A binder for this site on QslA, a bacterial antiactivator of the quorum-sensing regulator LasR, faces a problem of mixed chemistry. The surface is mostly helical and rich in leucine, valine and aromatic side chains, with arginines and acidic residues scattered among them. The binder must cover the nonpolar parts while accommodating the charges that it displaces water from.

Target sequence: MTLRNGVPSMTKDEKEKTHVDAIIERYKDLMVEIPPADRQPGLSLLWPVPAQPAIDKGVRQAENWLADQIEGQLWTAFAFGRDSLPTPMQKTAFEVAFLTRLQQRLVAARRSG

Starting minibinder, 94 residues: HLTPKQKKDLDDLKALLKKPKKYQKLQKRNFRKLAKIEDENPGISPEEGMAILAAQNGGAFMSPSDLEKVPEDEEEEENNFSEEELEDFLRSIR

A model of the two together, with the target as the first chain:
Amino acid sequence: MTLRNGVPSMTKDEKEKTHVDAIIERYKDLMVEIPPADRQPGLSLLWPVPAQPAIDKGVRQAENWLADQIEGQLWTAFAFGRDSLPTPMQKTAFEVAFLTRLQQRLVAARRSG
Amino acid sequence: HLTPKQKKDLDDLKALLKKPKKYQKLQKRNFRKLAKIEDENPGISPEEGMAILAAQNGGAFMSPSDLEKVPEDEEEEENNFSEEELEDFLRSIR
Repeated sequence: MTLRNGVPSMTKDEKEKTHVDAIIERYKDLMVEIPPADRQPGLSLLWPVPAQPAIDKGVRQAENWLADQIEGQLWTAFAFGRDSLPTPMQKTAFEVAFLTRLQQRLVAARRSG
Repeated sequence: HLTPKQKKDLDDLKALLKKPKKYQKLQKRNFRKLAKIEDENPGISPEEGMAILAAQNGGAFMSPSDLEKVPEDEEEEENNFSEEELEDFLRSIR
């Protein structure tokens, strides 16, 4: 909702967001979901093949590294988790999910300061 | 200790972490393309729309390298992290 005085209630950006939300609902069965974390919004991704298990693995691997339950460096957790998946589309889903979860935690850390 | 591949993976991961909204921008761009595809092909099924979108993207759909082709929006650069902020964050969480 726009809070500016005297401005129409729906800007170009708000109209475009409403249109995108309609497409998201129409394509919901062709999407994978990265859950929200740390009060940062989740992300729904258009994906041409079923990849939710790879998404979930990416989120889980990032959280396990953050919780110090995976020994070693961040890149090790990223690369080994990605390389455990059989197809390029699943590897990419893992990568995006892993990075998105880290970014959610990064943004949350900045806002808490 | 790091192989060339491992170092490249680390560098790529750091670069992407500095720009937390790039995936959101790429996905928003894909939804805009899909809306246009539906306008140009009334009644198209979601599966058909996805196939057309994938073909337009050259087969790649959501890879980290696709983020290099997403236009930068200067208003959103305030959410980017400096190298120091990223390194401080990575150290503080482990």

All structures and binding effects described here are computed, not measured. Every mutation is in the binder, and each variant is compared with the baseline, the best design up to that point.

## P46D/F61L

P46D/F61L underperforms the starting design in silico. Binder D46 keeps the proline's contact with target Y27 and adds a salt bridge to target R26. However, binder F61 spans target L46, W47, P48 and M89, whereas leucine reaches only P48. Lost packing may outweigh the new charge pair, but the two effects cannot be separated.

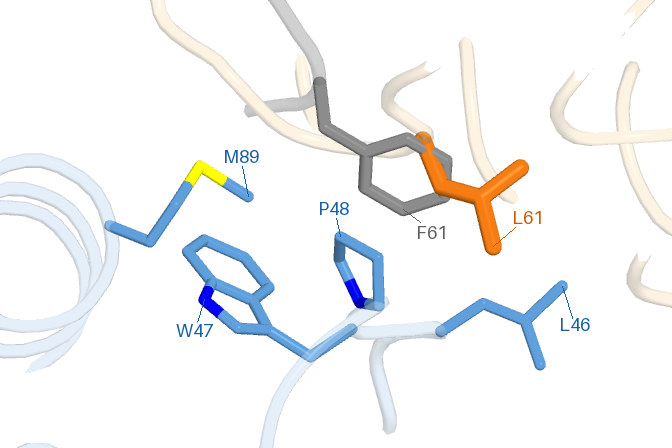
F61L beside target L46, W47, P48 and M89, with the old side chain gray, the new one orange and target residues blue. Each close-up shows one of several predicted models, with close polar atoms joined by dashes; a bond that most other predictions lack is treated as absent in the text.

## I44A

I44A is predicted to be harmless and is not kept. This loop residue hydrogen bonds to target R26 through its backbone, which alanine does equally well, so the larger side chain seems dispensable.

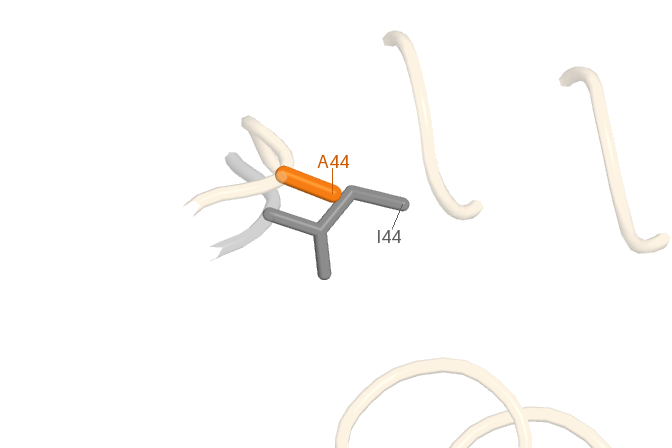
I44A, with no target residue close enough to be drawn.

## K5T

K5T outperforms the starting design in silico and becomes the baseline. The lysine, in the binder's first helix, sits near the like charge of target R82. Neutral threonine only grazes target G72 and Q73, so relief of repulsion is the likely benefit. Binder K19 and Y23 also gain polar contacts with target E95, which may contribute.

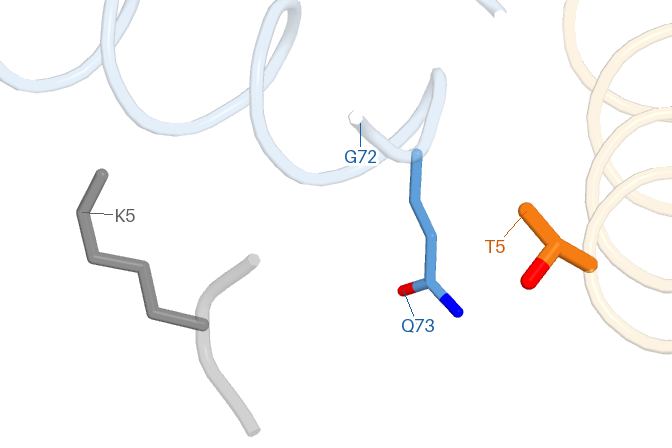
K5T near target G72 and Q73, with the old binder laid onto the new pose.

## P20L

P20L is computed to be favorable and is carried forward. Leucine keeps the proline's packing on target L99 and Q103 and extends it to T100, while binder Q24 gains a hydrogen bond to target Q103. Leucine offers more nonpolar surface, and it may also suit the first helix better because it restores the backbone NH that proline lacks.

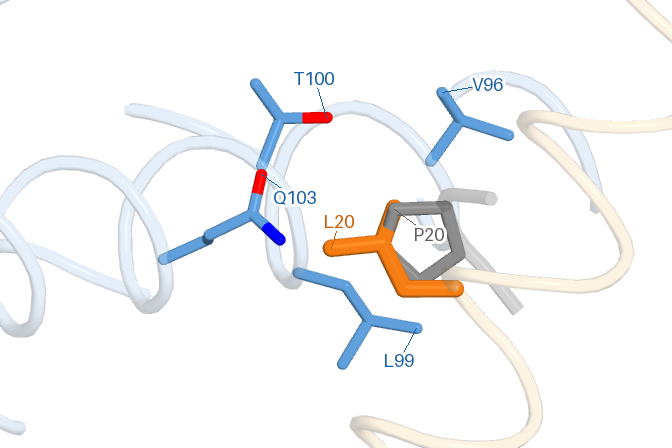
P20L with target V96, L99, T100 and Q103.

## E38D

E38D makes no clear difference in silico, so glutamate stays. The shorter acid still forms a salt bridge with target R26, and still packs and hydrogen bonds with target Y27. Either length apparently places the carboxylate well enough.

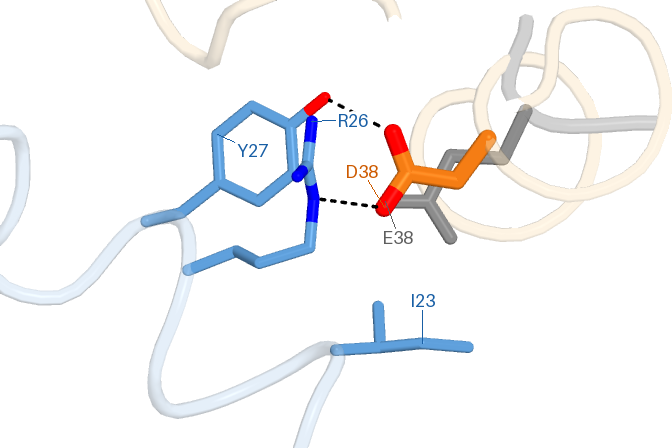
E38D with target I23, R26 and Y27.

## F89V

F89V is predicted to be harmful and is dropped. From the binder's last helix, phenylalanine covers target L66, R105, L106 and A109, but valine touches only L106. A short, branched side chain probably cannot fill the space that the ring occupies.

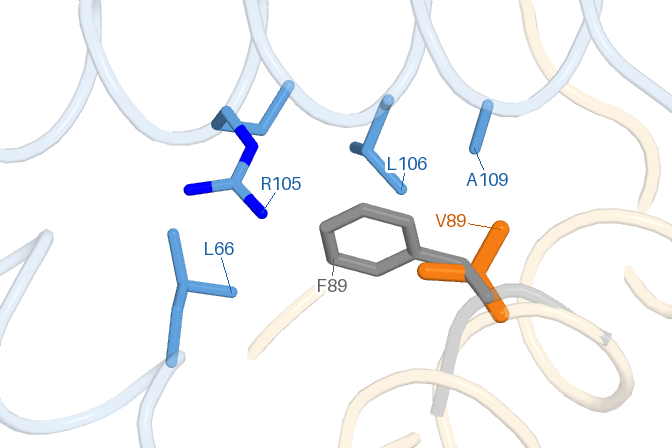
F89V with target L66, R105, L106 and A109.

## M62I

M62I is computed to be neutral and is not adopted. Both loop residues pack on target W47. A backbone hydrogen bond to target T92 disappears without evident cost, suggesting that it contributes little.

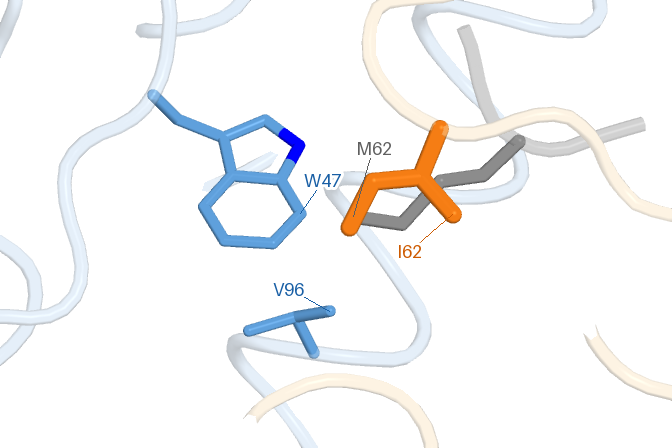
M62I with target W47 and V96.

## E85D

E85D performs about as well as the baseline in silico and is left out. In the last helix, aspartate rests against target R110 but loses the glutamate's salt bridge to it. That pair may matter little, although a new bridge between binder R32 and target E16 could mask its loss.

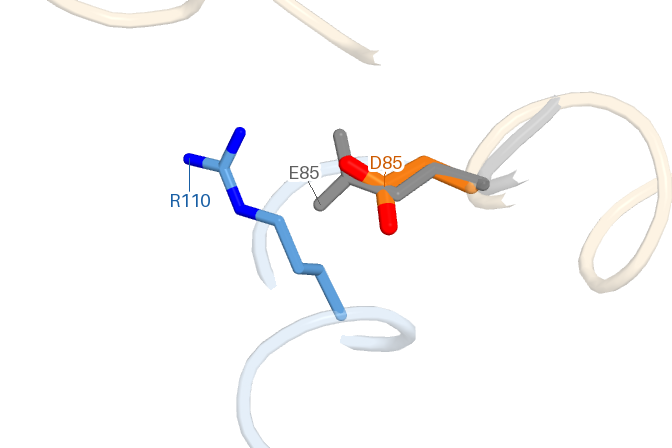
E85D beside target R110.

## E47Q/F61L

E47Q/F61L is predicted to be helpful, and both mutations enter the baseline. In the second helix, binder E47 hardly meets target L30, while glutamine packs on it, plausibly because a neutral amide is easier to place against leucine than a charge is. Binder F61 by now contacts only target P48, and L61 adds W47. Binder Y23 also gains packing on that tryptophan.

Neither mutation can be credited alone. F61L also appears in the unfavorable P46D/F61L variant, so its partner mutation or the surrounding pose evidently matters.

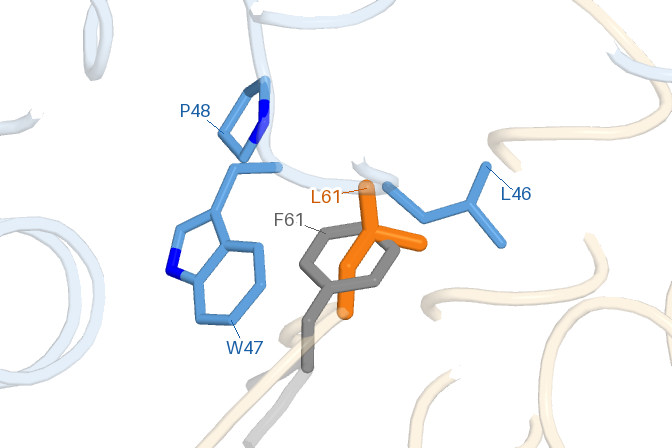
F61L with target L46, W47 and P48.

## E85D revisited

On the updated baseline, E85D is again computed to be neutral and is not kept. This time aspartate retains the salt bridge to target R110. A similar outcome with and without the bridge hints that it carries little weight.

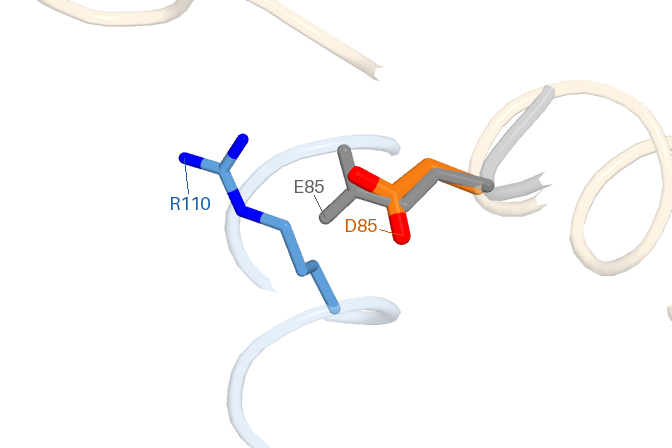
E85D next to target R110.

## L20G

L20G underperforms in silico, so leucine remains. Glycine gives up the packing on target T100 and Q103 and scarcely reaches L99. Binder Y23 and Q27 also lose packing on target W47 and L46, respectively. The missing side chain is a likely cause, perhaps compounded by glycine's low helix propensity.

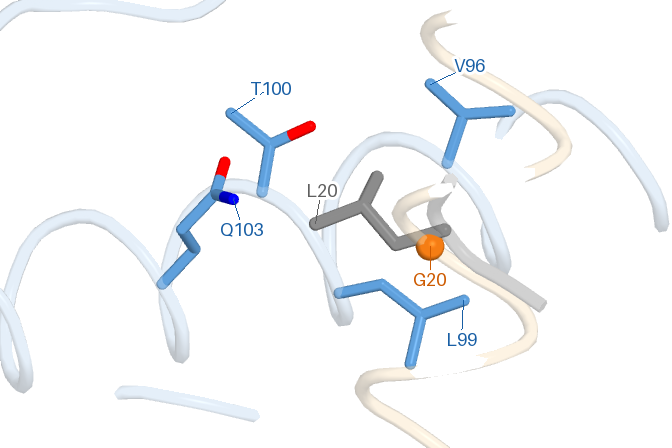
L20G with target V96, L99, T100 and Q103.

## L20A/S45G

L20A/S45G is computed to be unfavorable and is discarded. Alanine touches target L99 and Q103 but falls short of T100. At binder loop position 45, serine and glycine alike only brush target Y27. Alanine forms helices readily, so reduced bulk is a plausible explanation, though S45G may share the blame.

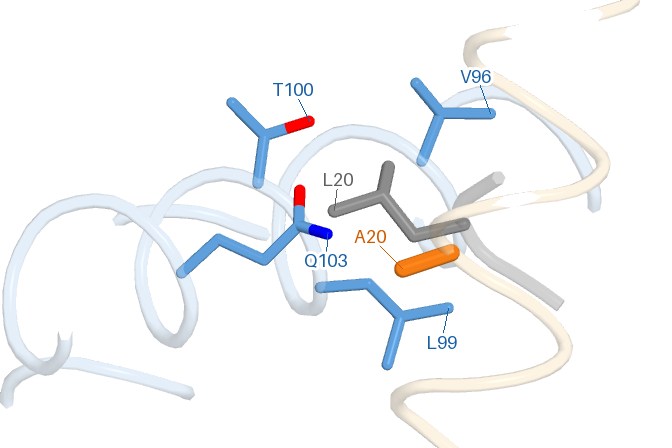
L20A with target V96, L99, T100 and Q103.

## E85R

E85R is predicted to be harmless but brings no gain, and glutamate stays. Arginine packs on target R110, replacing a salt bridge with neighboring like charges. Tolerance of this reversal suggests that charge matters little here, perhaps because water screens it.

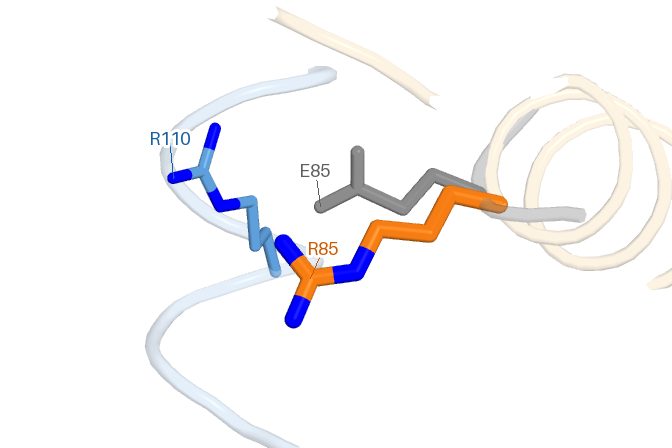
E85R beside target R110.

## E38Y

E38Y is predicted to be harmful and is set aside. Tyrosine packs on target R26 but forfeits the salt bridge, along with the hydrogen bond and packing to target Y27. Since aspartate preserves these contacts and is tolerated, the position appears to prefer a carboxylate to aromatic bulk.

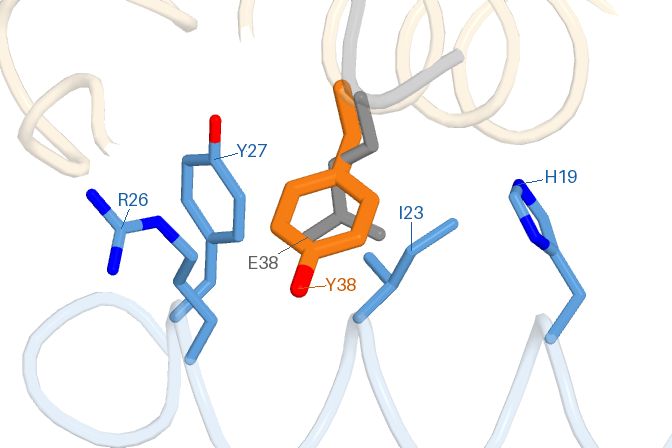
E38Y with target H19, I23, R26 and Y27.

## G49E

G49E underperforms the baseline in silico and is not retained. Glycine, in the second helix, makes minimal contact with target Y27. Glutamate packs and hydrogen bonds there and forms a salt bridge with target R26, so the local contacts do not explain the result. The cost may lie elsewhere, as binder F31 loses target V20 and I24, and binder Y23 loses target W47.

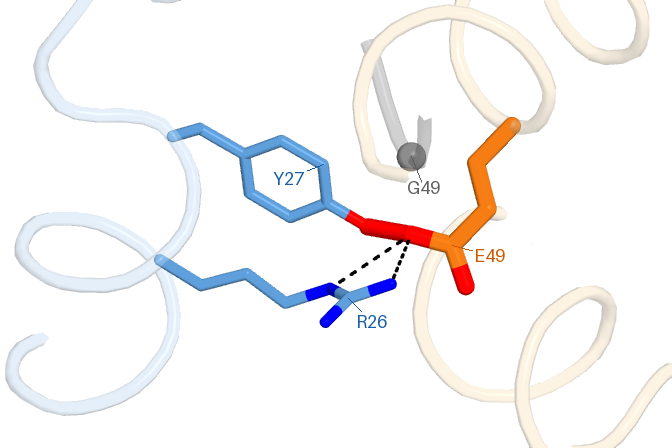
G49E with target R26 and Y27.

## K8N

K8N leaves predicted binding essentially unchanged, so lysine stays. In the first helix, packing on target Q73 gives way to a hydrogen bond with it. Such a bond may gain little because both amides can already bond to water.

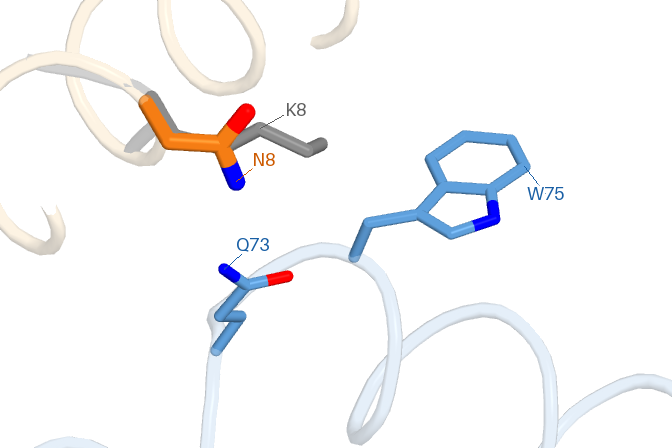
K8N with target Q73 and W75.

## L20S

L20S is computed to be unfavorable and is not kept. Serine touches target L99 and hydrogen bonds to Q103, but loses the packing on T100 and Q103. As with the other small residues here, binder Y23 and Q27 lose packing on target W47 and L46. A polar contact seems a poor substitute for leucine's bulk.

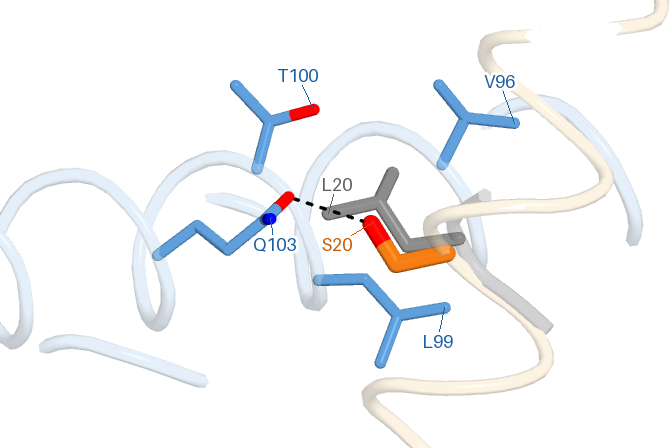
L20S with target V96, L99, T100 and Q103.

## What the predictions favor

The best design overall carries K5T/P20L/E47Q/F61L. It outperforms the start by a large margin in silico, and its interface is predicted with confidence.

Final sequence: HLTPTQKKDLDDLKALLKKLKKYQKLQKRNFRKLAKIEDENPGISPQEGMAILAAQNGGALMSPSDLEKVPEDEEEEENNFSEEELEDFLRSIR

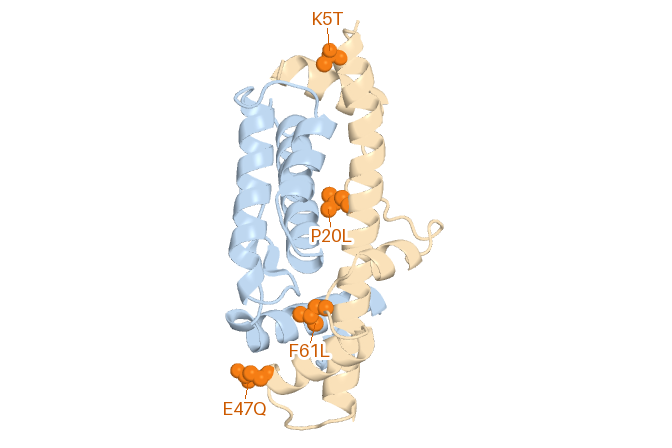
The final complex, with the target pale blue, the binder pale orange and side chains that differ from the start as orange spheres.

The predictions favor substantial nonpolar side chains at two binder positions: leucine at 20, against target L99, T100 and Q103, and phenylalanine at 89, against target L66, R105, L106 and A109. Binder Y23, F31 and F81 also make broad modelled contacts, though no variant tests them. Around target L30, W47 and P48, binder Q47 and L61 are favored as a pair.

Charge preferences depend on location. The models favor an acid of either length at binder position 38, facing target R26 and Y27, and neutral threonine over lysine at position 5, where the lysine approaches target R82. Binder positions 8, 44, 62 and 85 tolerate the changes tried.

The predictions argue against shrinking binder residues 20 or 89, replacing the acid at 38 with tyrosine, or placing glutamate at 49. They also caution against adding further acids near target R26, since both variants that do so lose nonpolar packing and are computed to be unfavorable despite the new salt bridge.